Q: The target is a TerD domain-containing protein: MASLVAGANAALTAENPGLDKLLIGFGWDVIASRGPQSEPVPLAIMCGDDGKALSDDHLVFFNQVESQDGAVTFASEADDEEIDVDLSRVPDAVTKIAFLLYIDPDVRGPGDFSPVRSAFVRVATADDRELVRFDIPMSEVRSSQALLLAELYRHRDDWKFRALGQGYAGGLAGVARDFRIDL

The starting minibinder is: MTREEIFEYVLKQVRLYVRFYRIDVSDAEVRRRVAEIIAGIPSNDVKVVLVEVMARMQARYGGDWKDAIRRQ

Modelled complex:
């Protein structure tokens, strides 16, 4: 198991031959005190060589809980939320899969990560053996409305994990612009 | 997962869908409809159940996810 800092990367398939099925686990601790309840919601974006969404159909969250190729699927078994990734089903044109959290707004307005005390993203095998983990430096991103946590990416016929921890003050609209999803 | 755990997880996802698209439907109706749909699905695989329920909810209520993001 490797715990990463922002900007660091780790090998996945190069050090785990035959690894195809991944669990991407998300966890958080929200201060449940007052005001709107901050509810982090995960999503994934399947990207091409330019690091941008391959198409509008390559955004995976509750509006499309499974990618068209079946490679990326929402699940919930152990962590607060999980996204299943089957690397063997990822199309060749998809060279990166980005993992994000956004704050689901309620009727009182948009939320940010201010009430989120801690958060992490991890990669595990299908039987829940943790391979890599990134604990988000929340003090740096609390005012954000969405976070780019990490990515899986192809490197010389292998898949690797990169810890990111980038905040978006503009929420999902900012994410969409950065990933070239035409709104 | 038990059938109860599947129901609660799927209901959570449908509630997110309803809020995201600002669908004018009561939570009681959402709960009732999700329960009816799940009762008709013979699978105990949460992924199969979620995919099917979400497809039925989207067929009934629709929604343009780009427009929903622009509203945030």
């Amino acid at each position: 198991m490797a715990s990463l800092v922002a900007g660091a990367n780790a090998a996945l398939t190069a050090e785990n031959p035959g690894l195809d099925k991944l669990l991407i686990g998300f966890g958080w601790d929200v201060i449940a005190s007052r005001g709107p309840q901050s509810e982090p919601v995960p999503l994934a974006i399947m990207c091409g060589d330019d690091g941008k969404a391959l198409s509008d159909d390559h955004l995976v969250f509750f509006n499309q809980v499974e990618s068209q190729d079946g490679a990326v699927t929402f699940a919930s078994e152990a962590d607060d939320e999980e996204i299943d990734v089957d690397l063997s089903r990822v199309p060749d044109a998809v060279t990166k899969i980005a993992f994000l959290l956004y704050i689901d707004p309620d009727v009182r307005g948009p939320g940010d990560f201010s009430p989120v005390r801690s958060a992490f993203v991890r990669v595990a095998t299908a039987d829940d053996r943790e391979l890599v983990r990134f604990d988000i430096p929340m003090s740096e991103v609390r005012s954000s409305q969405a976070l780019l946590l990490a990515e899986l990416y192809r490197h010389r016929d292998d898949w690797k994990f990169r810890a990111l921890g980038q905040g978006y003050a503009g929420g999902l609209a900012g994410v969409a612009r950065d990933f070239r999803i035409d709104l | 997962m038990t059938r109860e755990e599947i129901f609660e997880y799927v209901l959570k996802q449908v509630r997110l869908y309803v809020r995201f698209y600002r669908i004018d439907v009561s939570d009681a109706e959402v709960r009732r409809r999700v329960a009816e749909i799940i009762a008709g699905i013979p699978s105990n695989d949460v992924k199969v159940v979620l995919v099917e329920v979400m497809a039925r909810m989207q067929a009934r209520y629709g929604g343009d996810w780009k427009d929903a993001i622009r509203r945030q």

All structures and effects on binding here are computed predictions, not measurements.

For the first round, rate Y17I in the binder as positive, negative or null for affinity.

A: Strongly negative, the prediction says. Y17, in the binder's first helix, rests against the target's F62, and with isoleucine no reliable complex emerges. A shorter, branched side chain probably cannot replace that aromatic contact. The starting design remains the reference.

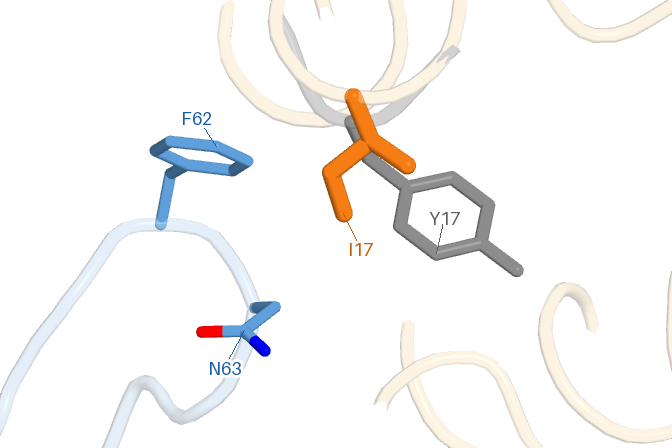
Y17I near target F62 and N63, with the old side chain gray, the new one orange and target residues blue. Here and below, any dashes link polar atoms that lie close in one sampled model; the text counts only contacts that most of the models share.

Q: Does Q72L push affinity up or down?

A: Neither way, as modelled. The binder's last residue keeps its contact with target P105 and adds L172. Binder Y21 and V51 lose touch with target N63 and E66, perhaps offsetting that hydrophobic gain. Q72 stays.

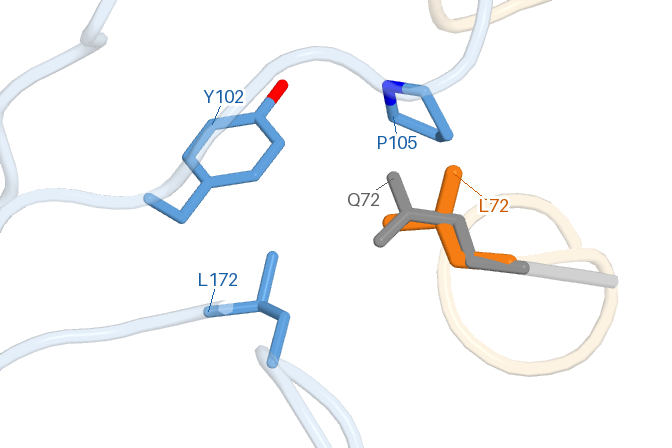
Q72L with target Y102, P105 and L172.

Q: Should the Y17A variant bind worse than the reference?

A: Yes, it is predicted to bind far worse, with no dependable placement on the target. Alanine removes the ring that meets target F62. Together with isoleucine, this suggests that a smaller nonpolar group is not enough here, and Y17 stays.

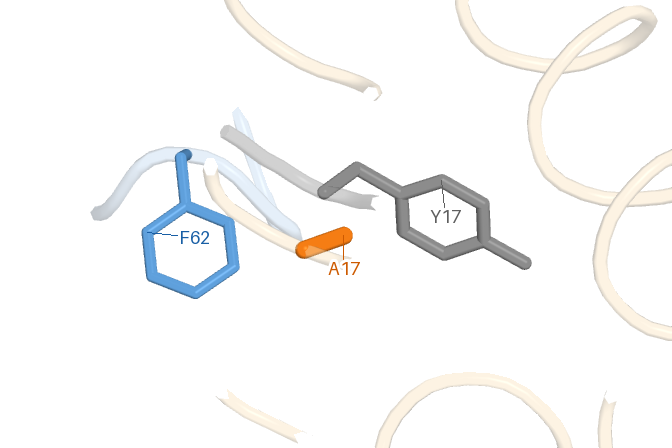
Y17A with target F62.

Q: How would you rate V46A/K66E for affinity?

A: Very negative, by prediction, and the pair is dropped. Binder V46, in helix 3, has no steady target contact, while K66, in helix 4, forms a salt bridge with target D56 and a hydrogen bond to the D182 backbone. The variant has no convincing binding mode. Glutamate may be repelled by those acidic residues, but V46A could also contribute.

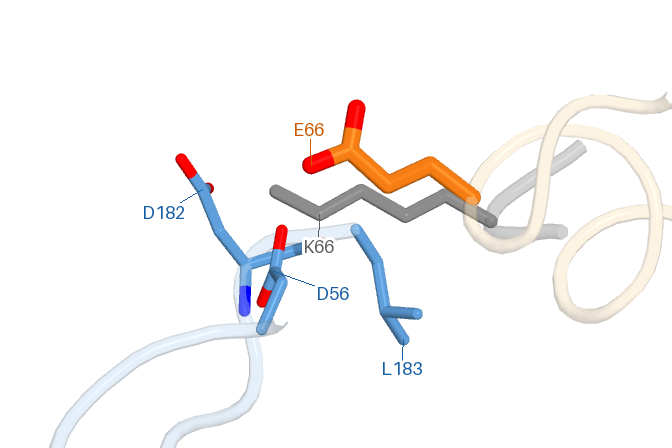
K66E with target D56, D182 and L183.

Q: Which way does K66N move affinity?

A: Neither direction, in the prediction. Asparagine gives up the salt bridge and hydrogen bond and only grazes target D182, while binder W65 picks up target D182 and L183. Losing lysine alone therefore seems insufficient to explain the previous round. The reference keeps K66.

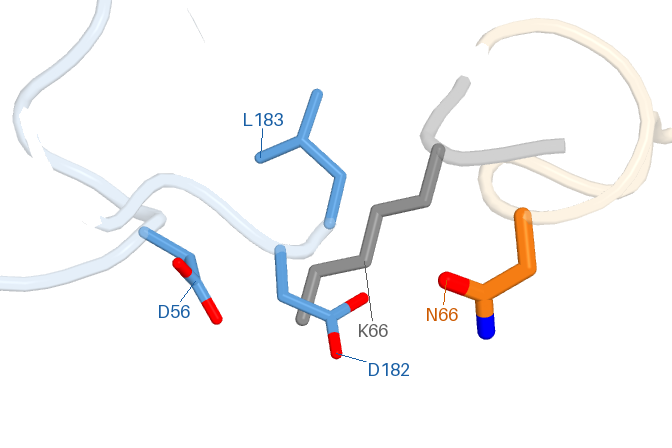
K66N with target D56, D182 and L183.

Q: Would you expect M54L to bind worse than the reference?

A: No, predicted binding is about the same. Binder M54, in helix 3, leans on target V65, whereas leucine just brushes V65 and F62. Binder Q58 also loses its hydrogen bond to the target's N63 backbone, apparently at little cost. M54 is retained.

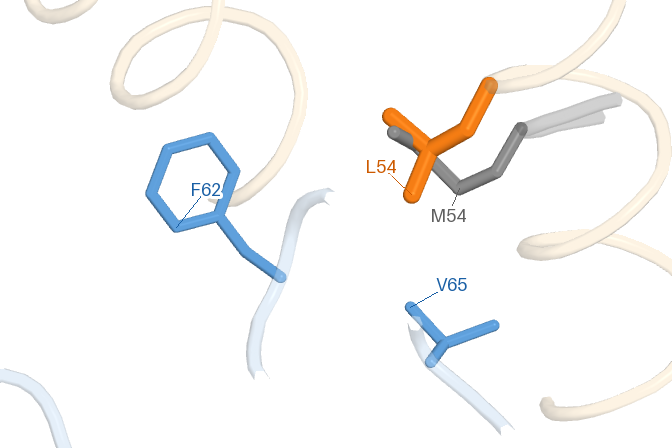
M54L with target F62 and V65.

Q: Is Y17E/I69R positive, negative or null?

A: Sharply negative, as computed, and neither is kept. Binder Y17 meets target F62, and I69, in helix 4, sits against target L172, A173 and L183. With both changed, the complex becomes uncertain. Charges probably suit these nonpolar surfaces poorly, though the two effects cannot be separated.

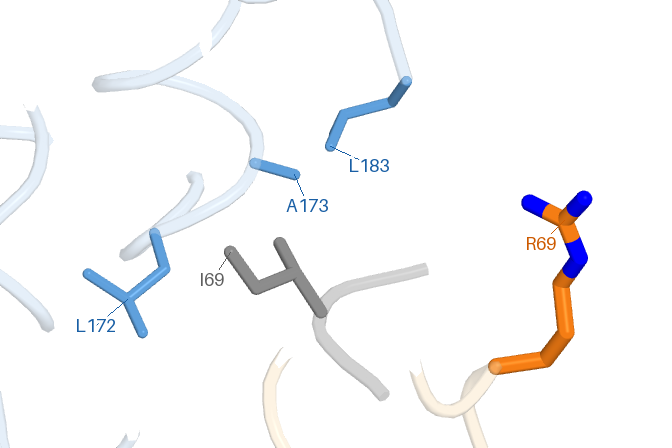
I69R laid onto the earlier design's pose, with target L172, A173 and L183.

Q: Does Y9V/F20Y raise or lower affinity?

A: It lowers predicted affinity, so the reference stands. In helix 1, binder Y9 touches target A75 and S76 and hydrogen-bonds to E81, while F20 nestles among target F61, F62 and L172. The variant's placement is too uncertain to read contacts from. Valine cannot make that hydrogen bond, and tyrosine brings a hydroxyl to a greasy patch, so either could be responsible.

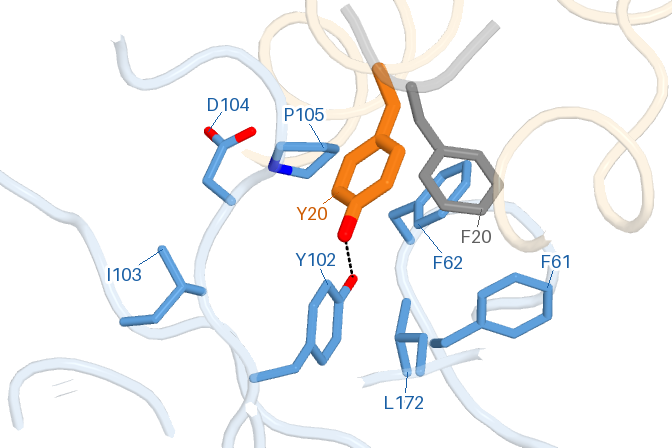
F20Y with target residues including F61, F62, Y102 and L172.

Q: Should L16I/R56E bind worse than the reference?

A: No, it is expected to bind better, and it becomes the reference. In helix 1, binder I16 keeps leucine's contacts with target V41 and F62 but leaves D104. Binder position 56, in helix 3, has no lasting target contact before or after. The contacts do not explain the gain, and neither substitution can be credited alone.

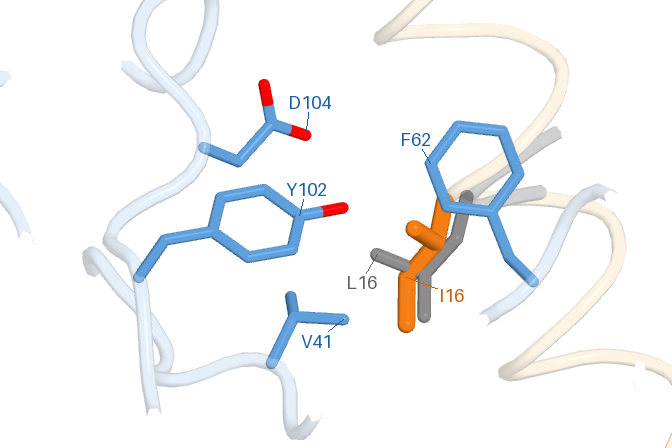
L16I with target V41, F62, Y102 and D104.

Q: Rate F20M for affinity.

A: Positive, the prediction says, and it is carried forward. Binder position 20 keeps target F62 and trades L172 for Y102. Around target F62, binder W65 and A68 gain contact while I16 and Y17 lose it. Flexible methionine may let the helices settle differently around that ring.

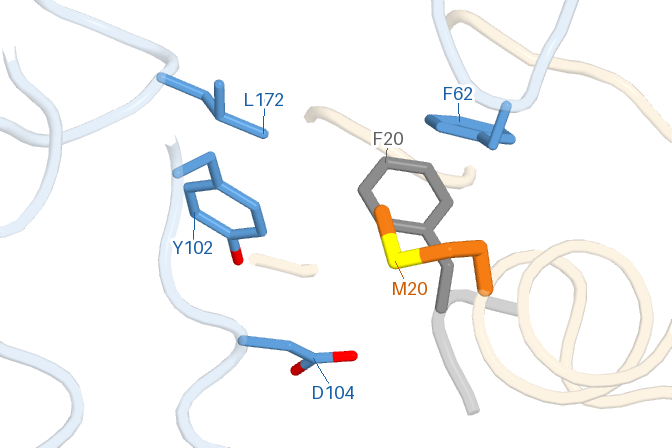
F20M with target F62, Y102, D104 and L172.

Q: Does M20K/Q72I send affinity up or down?

A: Far down, as modelled, so the reference is unchanged. Binder M20 lies against target F62 and Y102, and Q72 now hydrogen-bonds to Y102 and touches L172. The variant finds no trustworthy fit. Burying a charge among aromatic rings is a plausible cause, but isoleucine also cannot make glutamine's side-chain hydrogen bonds.

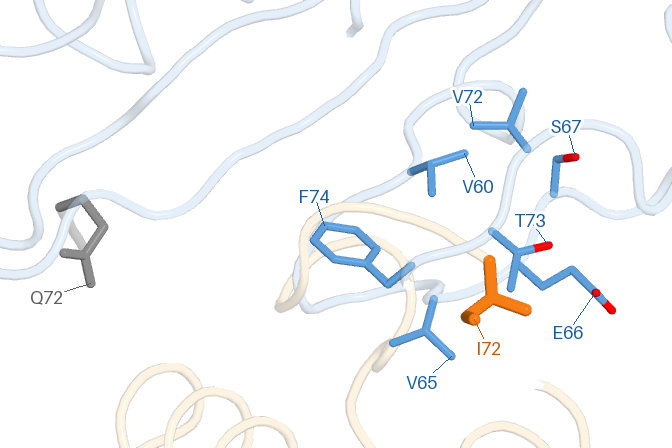
Q72I laid onto the earlier design's pose, with target residues including V65, E66, T73 and F74.

Q: Is W65T likely to bind worse than the reference?

A: Yes, far worse by prediction. Binder W65, in helix 4, spans target D56, L59, F62, N63 and I181, and with threonine no clear binding mode remains. Such a small side chain presumably cannot cover this broad surface. W65 stays.

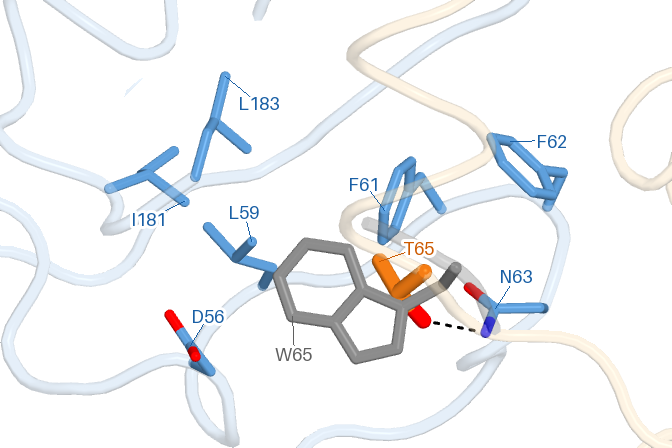
W65T with target residues including D56, L59, F62, N63 and I181.

Q: Is I69L positive, negative or null?

A: Null, as computed. Leucine meets the same target residues as isoleucine now does: F62, L172 and L183. This nonpolar patch seems to accept either shape, and the reference keeps I69.

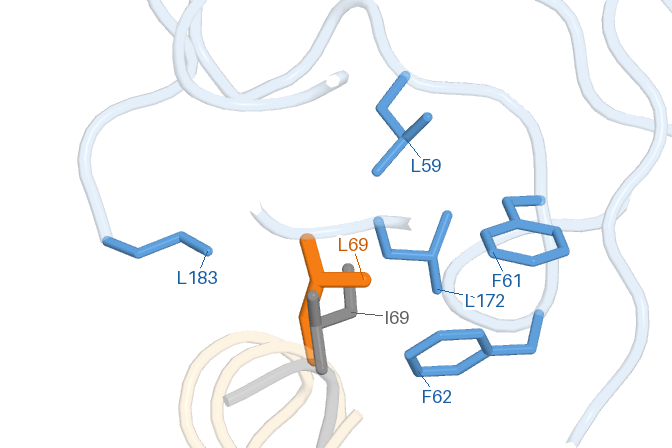
I69L with target L59, F61, F62, L172 and L183.

Q: Which way does W65H push affinity?

A: Steeply down, in the prediction, and it is set aside. Tryptophan's contacts, including target L59, F62 and I181, give way to an unreliable complex. Histidine is aromatic but smaller and more polar, so both substitutions here point to a need for a large hydrophobic face.

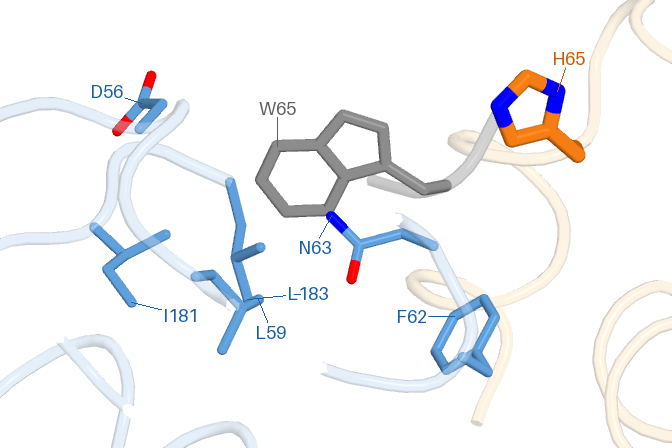
W65H laid onto the earlier design's pose, with target residues including L59, F62, N63 and I181.

Q: Should Y21N bind worse than the reference?

A: No, it is predicted to bind better and becomes the reference. In helix 1, binder Y21 now rests on target F62, whereas asparagine hydrogen-bonds to N63. Binder M20, W65 and I69 also gain target P105, F61 and A173, respectively, though other contacts disappear. A short polar side chain may suit this target loop better than a bulky ring.

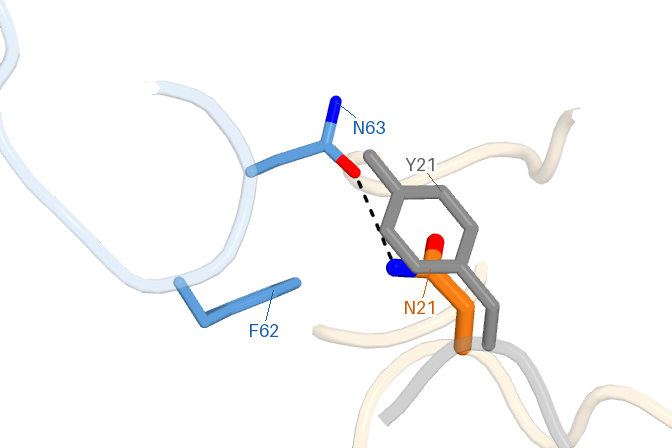
Y21N with target F62 and N63.

Q: How does Q58Y rate for affinity?

A: Null, as modelled. Binder Q58, in helix 3, hydrogen-bonds to the target's N63 backbone. Tyrosine bonds instead to the backbones of F62 and Q64 and lies along all three residues. The broader contact brings no evident advantage, so Q58 stays.

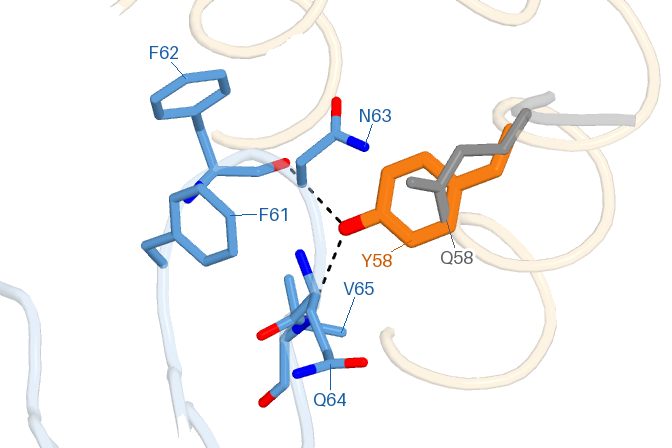
Q58Y with target F61, F62, N63, Q64 and V65.

Q: Which design ranks highest overall?

A: The one carrying L16I/F20M/Y21N/R56E, predicted to bind far better than the start: MTREEIFEYVLKQVRIYVRMNRIDVSDAEVRRRVAEIIAGIPSNDVKVVLVEVMAEMQARYGGDWKDAIRRQ

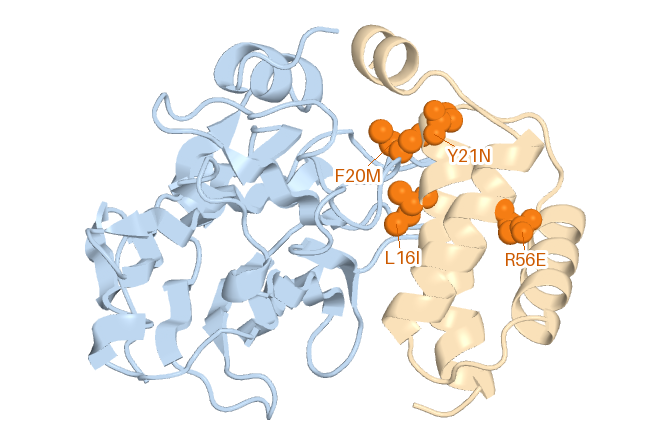
The final complex, with the target pale blue, the binder pale orange and side chains that differ from the start as orange spheres.

Q: What does this target want from a binder?

A: The predictions favor hydrophobic cover around the target's F62: tryptophan at binder position 65, methionine over phenylalanine at 20, and isoleucine or leucine at 69. Beside it, they prefer asparagine at 21, bonding to target N63. They also favor keeping binder Y17, although it is varied only before its F62 contact disappears.

In the final model, binder Y9, K12 and Q13 engage target E81, while binder R19 and K47 pair with target D104 and D84, but no round isolates their worth. Binder positions 54, 58, 66 and 72 each tolerate the single substitution tried.

The predictions argue against shrinking binder Y17 or W65. Less certainly, since the evidence comes from paired substitutions, they disfavor charges at binder positions 20 and 69 and an acidic side chain at 66.